# Mutating a minibinder against a DUF4252 domain-containing protein

The target is a DUF4252 domain-containing protein from Bacteroidales incertae sedis.

Target sequence: MKRIVAIAALLMMALSAYAQSGKEIYNRYSGKKGVSSVYISPTMFGLMKELPDIHIESGDVNFGPIIKTFDGMYILSVEDSAIAADLEKEIGDMVSQGRFELLMEAVEESEKMRIYIVSKGDTVTDFLMLAHEPESASVISISGNMPMAELQKILSEAAE

Starting binder sequence: RRRFDERDFRFLARAAEEAPNGGFRPYFHRGSDVFRRFLRDSGDPVDFVRAALYFFLGSIRFFVAFRRR

The predicted pose of the binder on its target:
């Protein structure tokens, strides 16, 4: 009885040691020296009822429909080699737990980019992009209830 | 204090348009400098969200172009 309870408690503590979301990654690194952090709340997105279209040479990208489904946007910019390595490892450990699906990966020499999502049916609840090199890293995380179709539309428009 | 202004926007918009042809370090380093200046200088909230969306878009475009290399 006592050993089973102790083992269960240890397992629960071990499971909670890994970050479960990009928000948790953000919270662990926000405020560290060499780290810049940006948080945009769902309230902030709501205040922007008439967001101007994002215009690029290939055409306008309309974030209006999808932005309403954001619960938060979290950006980390790391300019420290030790913290960048810790961040890559911690994200690697988090995604290895099986919730995250690798959507895209690009690796050239020491430069790496990966995009992960967490989906629940036709809804994406988490988006996480890691760009990493030995001396720096950038992480863009979005939480919410994003329709897969709207996310695909944004990614398709960005690609072309 | 210097406000986040149209020059910062034009830089991010240009970076998003140029991302397929740019390098990893130039894009992410320069983009993050704009956000660091915004955090220091407190800009218009609407411009802040626009900058974040441009950075997000440019990161995806860079990713696609980088993968094709």

However plausible they look, all structures and binding effects here were predicted, not measured.

## Candidate 1: F28V/I60N

Once F28V/I60N was introduced, the predicted interaction weakened relative to the starting binder, which served as the template. Binder F28 had rested on target M113, A131 and S138, and binder I60 on target L155 and A158. The mutant could not be placed reliably. Shrinking one hydrophobic side chain and making the other polar plausibly cost packing, though either could be responsible.

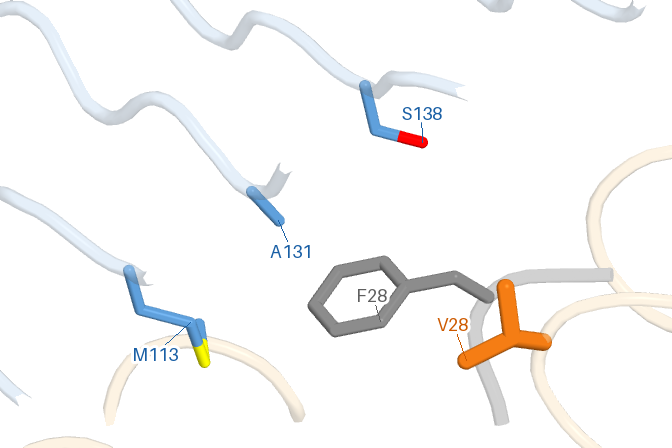
F28V laid onto the template's pose near target M113, A131 and S138, with the old side chain gray, the new one orange and target residues blue. Here and below, any dashes link polar atoms that lie close in one sampled model; some don't hold up in repeat predictions, and the text doesn't count them.

## Candidate 2: F56L/L57T

The computed verdict on F56L/L57T was essentially unchanged binding. Leucine at binder position 56 kept target F63, M73 and F127, trading M129 and I142 for I140. Threonine at 57 kept target V61 but lost I56 and A158. The hydrophobic patch around position 56 apparently did not require an aromatic ring.

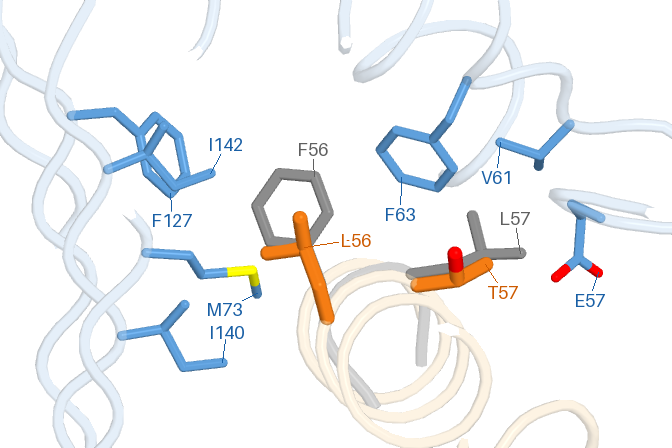
F56L/L57T beside target V61, F63, M73, F127 and I140.

## Candidate 3: E17Q/S59W

Applied to this binder, E17Q/S59W was predicted to be about neutral. Binder residue 17 only grazed the target either way. Tryptophan at 59 kept serine's contact with target M129 and added M113, but binder F28 lost M113, so the larger ring may simply have redistributed the packing.

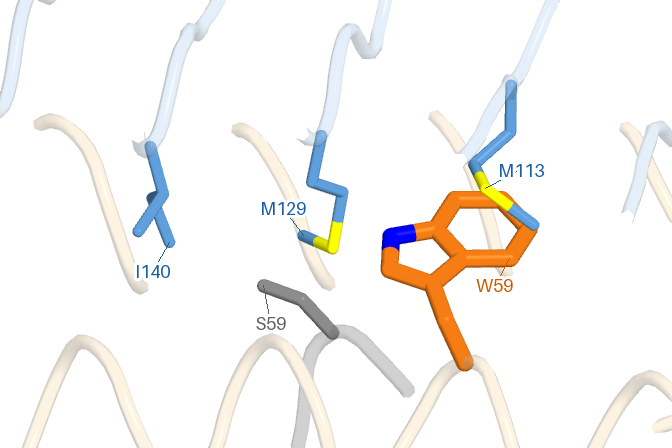
S59W with target M113, M129 and I140.

## Candidate 4: P45T/F66I

Predicted affinity after P45T/F66I was reduced. Binder P45 had touched target M44, while binder F66 lay along target A106, V107 and E108. No dependable pose emerged. Polar threonine may suit a methionine neighbor poorly, but its effect could not be separated from losing the ring at 66.

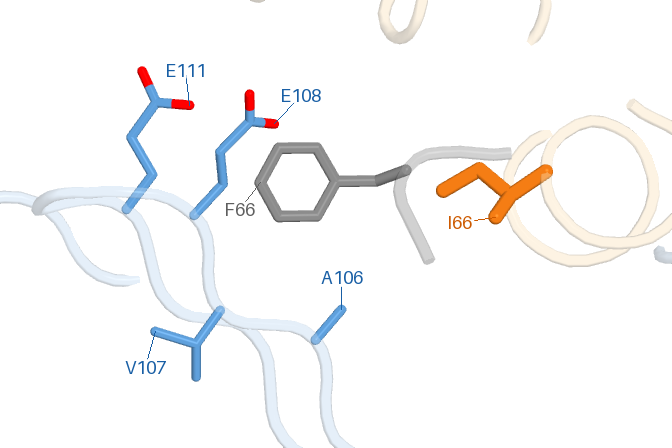
F66I overlaid on the template's pose near target A106, V107 and E108.

## Candidate 5: H29Y/R36H

Judged against the template, H29Y/R36H had a modelled hold neither firmer nor looser. Tyrosine at binder position 29 leaned on target E79, which histidine had hardly reached. R36H gave up a salt bridge to E79 and gained a hydrogen bond to target S36, so these changes may have offset each other.

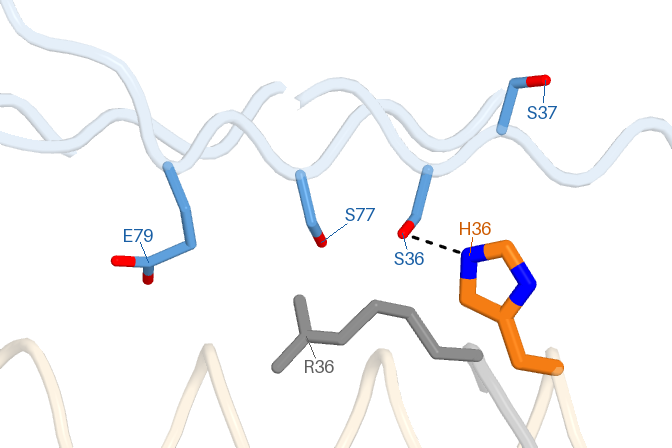
R36H near target S36, S37, S77 and E79.

## Candidate 6: E17M/Y54F

E17M/Y54F was flagged as probably looser than the template in the prediction. Binder Y54 had packed against target I54 and hydrogen-bonded to the backbone of target H55, while binder E17 was peripheral. The mutant's placement was uncertain. Losing the tyrosine hydroxyl is a tempting explanation, but candidate 2 lost that hydrogen bond without an evident penalty, so the cause stayed unclear.

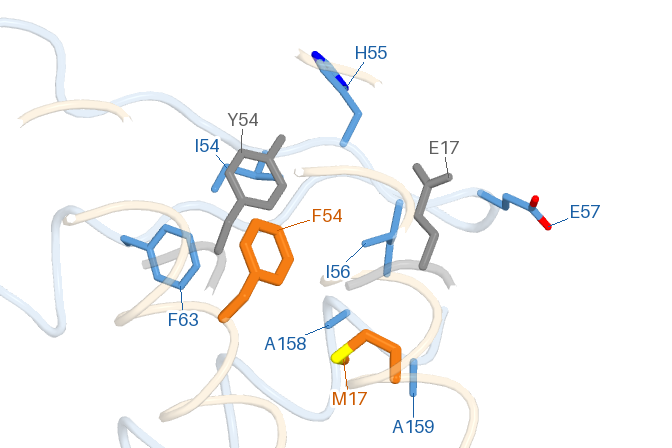
E17M/Y54F with target I54, H55, I56 and E57.

## Candidate 7: R36M/F48V

With R36M/F48V introduced, the predicted interaction persisted largely unaltered. Methionine at binder position 36 still touched target S36 without the E79 salt bridge, again suggesting that the bridge was dispensable. Valine at 48 lost phenylalanine's packing on target V38 and I40. Binder L53 exchanged target I54 for I56 and F70, which may have compensated.

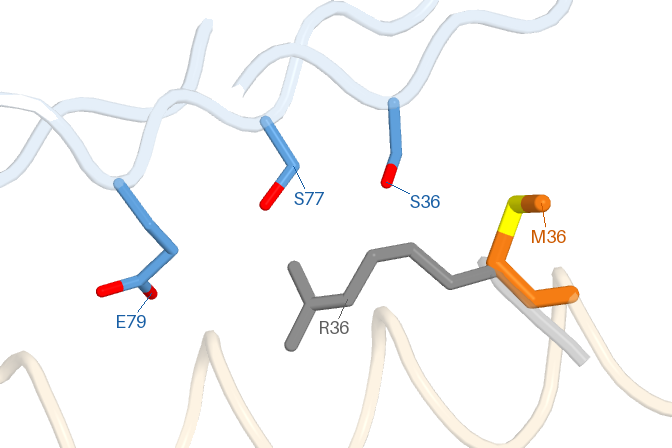
R36M near target S36, S77 and E79.

## Candidate 8: L53Y/F55L

The computed verdict on L53Y/F55L was reduced binding. Binder L53 had sat against target I54 and F63, and binder F55 against target I75 and I140. There was no trustworthy pose to inspect. Tyrosine may have crowded a greasy site with its ring and hydroxyl, or leucine may have underfilled the space at 55.

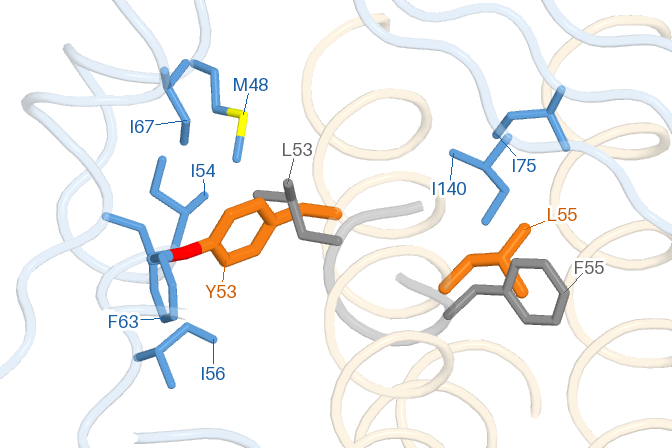
L53Y/F55L among target I54, F63, I75 and I140.

## Candidate 9: P45Q/F56N

P45Q/F56N was predicted to be strongly detrimental to binding. Binder P45 had contacted target M44, and binder F56 had nestled among target F63, M73, F127, M129 and I142. The mutant had no convincing placement. Since leucine was tolerated at 56, burying a polar amide there was a likely problem, although glutamine at 45 may have contributed.

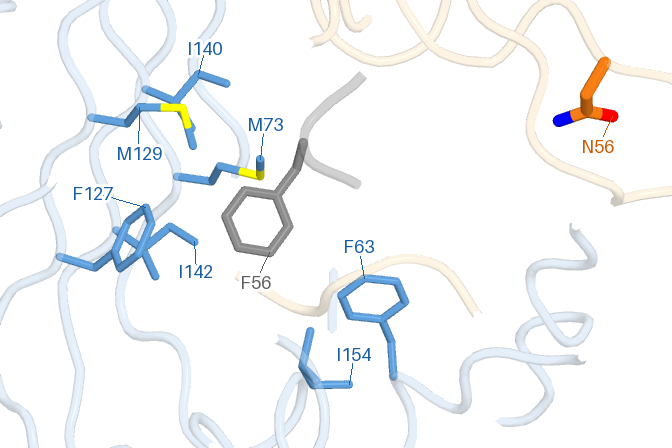
F56N superimposed on the template's pose among target F63, M73, F127, M129 and I142.

## Candidate 10: L57Y/F66L

Predicted affinity after L57Y/F66L improved, making this the new template. Tyrosine at binder position 57 kept leucine's contacts with target I56, V61 and A158, added F63 and I154, and hydrogen-bonded to the backbone of E157. Leucine at 66 made no consistent contact.

The pose also shifted: binder F24 left target A131, H132 and E133 for A106, V107 and E108, the stretch F66 had covered. The gain could have come from the tyrosine, this rearrangement or both.

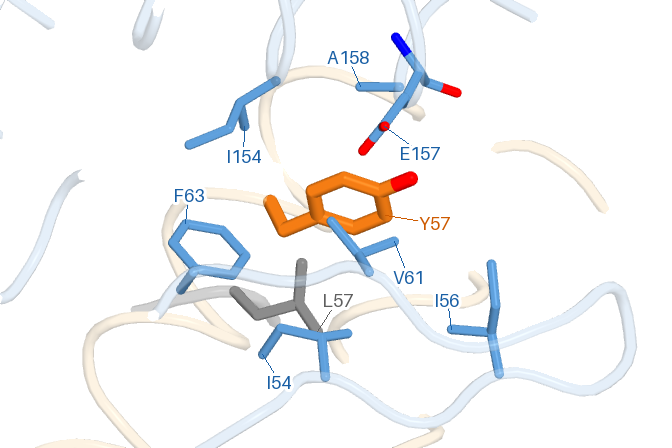
L57Y with target I56, V61, F63, I154, E157 and A158.

## Candidate 11: S32R/F48I

Against the template, S32R/F48I had a firmer modelled hold, and both mutations were carried forward. Binder S32 had only brushed target A131, whereas the long, positive arginine reached target E133 and formed a salt bridge. Isoleucine at 48 kept target V38 but lost I40, and binder L53 picked up target F70. The charge pairing is an attractive explanation, but it was not tested alone.

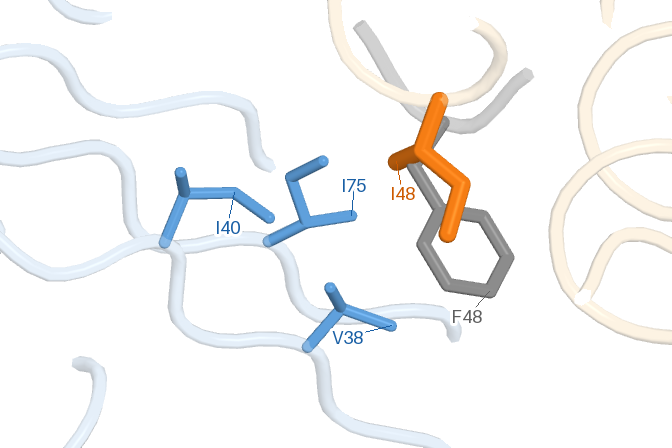
F48I beside target V38, I40 and I75.

## Candidate 12: P45F/F56M

In the prediction, P45F/F56M was probably indistinguishable from the template. Phenylalanine at binder position 45 kept target M44 and swapped M48 for V38. By now binder F56 lay against target I115, F127, L151 and L155; methionine kept F127 and otherwise met M129, I140 and I142. Both sites seemed to accept different nonpolar shapes.

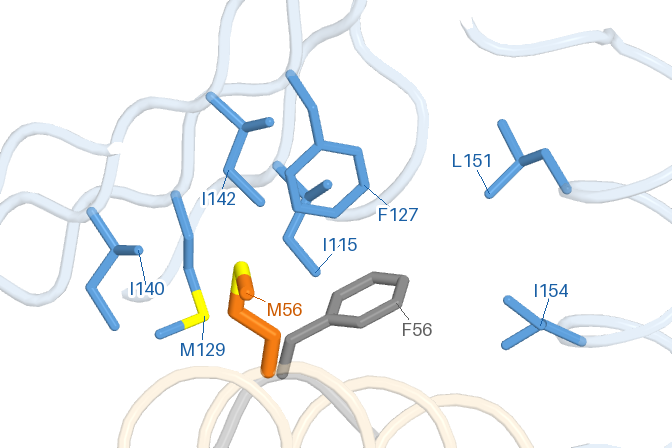
F56M among target I115, F127, M129, I140, I142 and L151.

## Candidate 13: F24W/H29K

Once F24W/H29K was introduced, the predicted interaction weakened. Tryptophan at binder position 24 still contacted target A106 and hydrogen-bonded to E108, but lost V107, E111 and M113. Lysine at 29 gave up histidine's hydrogen bond to target E111 and rested on E133 instead. Binder R25 also lost target E108, suggesting that the pair unsettled the fit along this acidic stretch.

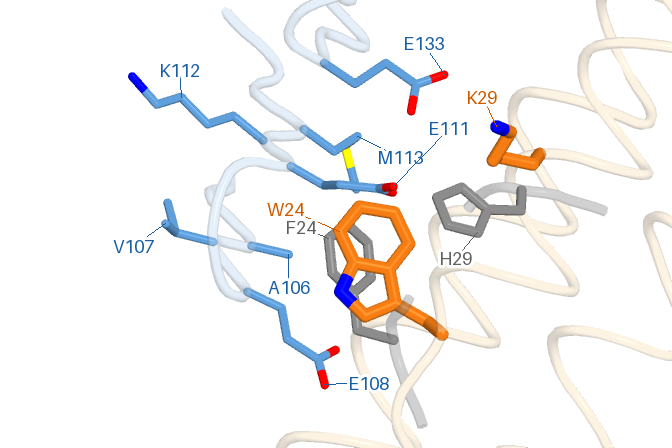
F24W/H29K with target A106, V107, E108, E111, M113 and E133.

## Candidate 14: G23E/Y57R

The computed verdict on G23E/Y57R was roughly unchanged binding. Binder G23 had skimmed target E108, and glutamate found no stable partner. Arginine at 57 kept target V61 and A158, lost F63 and E157, and hydrogen-bonded to S58. A long side chain with a polar tip could apparently stand in for tyrosine.

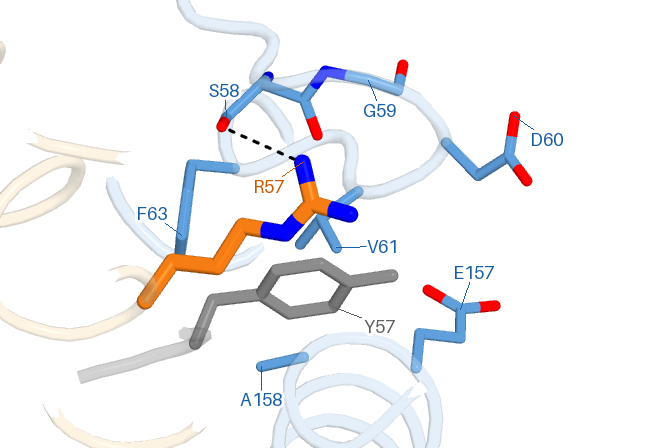
Y57R near target S58, V61, F63, E157 and A158.

## Candidate 15: F28L/F56I

F28L/F56I was predicted to be about neutral for binding. Leucine at binder position 28 retained target E111, A131 and E133 but lost M113 and H132. Isoleucine at 56 kept target F127, exchanging I115, L151 and L155 for M129 and I140. Both smaller side chains presumably preserved enough nonpolar packing, but the template stayed as it was.

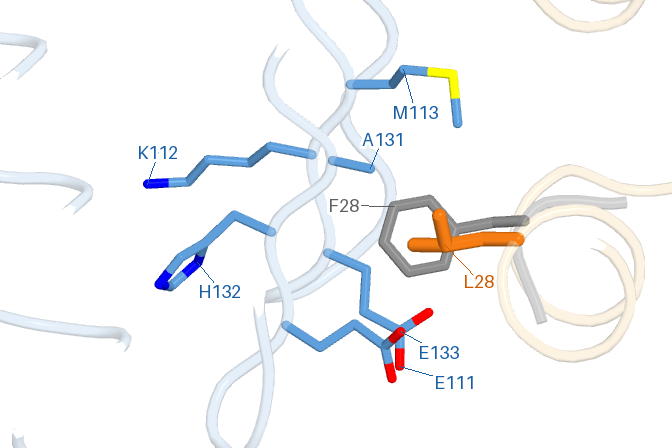
F28L with target E111, M113, A131, H132 and E133.

## Candidate 16: F56I/F63M

Predicted affinity after F56I/F63M improved, and this became the template. Binder I56 again met target F127, M129 and I140. Binder F63 had been touching only target M104, whereas methionine also reached E105, A106, M113 and I115, perhaps because its flexible chain followed that strand surface better. Candidate 15 had the same contacts at 56 without a gain, which hints at F63M, although F28L could have masked a benefit there.

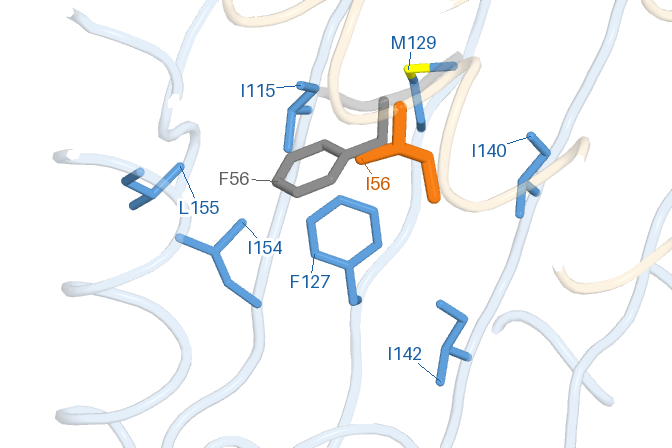
F56I among target I115, F127, M129, I140 and L155.

## Candidate 17: R50L/V64I

Judged against the template, R50L/V64I had much the same modelled hold and was not kept. Binder R50 had scarcely met target H55, while leucine packed on target I54. Isoleucine at 64 added target A158 to valine's contact with A159. Binder E6 also approached the like-charged target E57, possibly cancelling the extra packing.

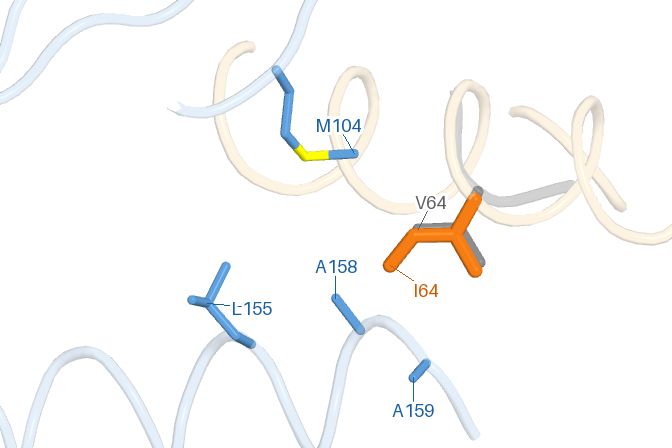
V64I near target M104, L155, A158 and A159.

## What this target wants from a binder

The best design was candidate 16, carrying S32R/F48I/F56I/L57Y/F63M/F66L. It had a confidently modelled interface and was predicted to bind far better than the starting binder.

Final binder sequence: RRRFDERDFRFLARAAEEAPNGGFRPYFHRGRDVFRRFLRDSGDPVDIVRAALYFIYGSIRFMVALRRR

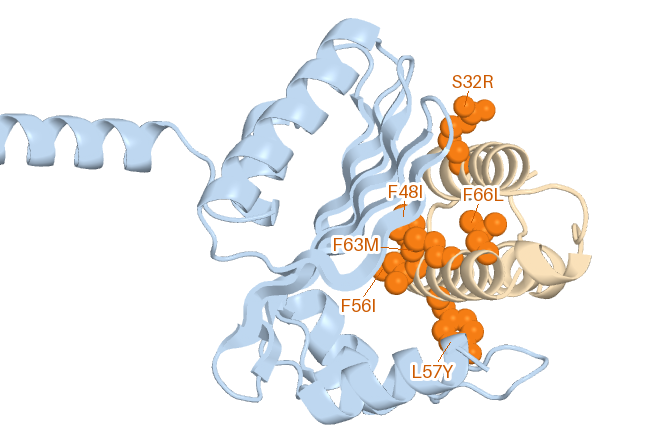
The final complex, with the target pale blue, the binder pale orange and side chains that differ from the start shown as orange spheres.

The predictions favored a hydrophobic face on the binder's third helix. Binder V49 and L53 covered the region around target M73, binder F55 and I56 met target M129, and binder I60 and M63 shared target M104 and I115. Position 56 accepted phenylalanine, leucine, methionine or isoleucine, so nonpolar character seemed more important than shape. At 57, beside target V61 and A158, tyrosine and arginine both offered packing plus hydrogen bonding.

On the second helix, the predictions favored phenylalanine at 24, phenylalanine or leucine at 28, and polar partners for the target's glutamates: R25 for E109 and E111, H29 for E111, and R32 for E133. The salt bridge from binder R36 appeared optional.

The predictions argued most against polar replacements at binder positions 45, 56 and 60, and also disfavored the pairs F24W/H29K, L53Y/F55L and E17M/Y54F. Every mutation came with a partner, so these preferences remain inferences, and extra contacts alone did not guarantee better predicted binding.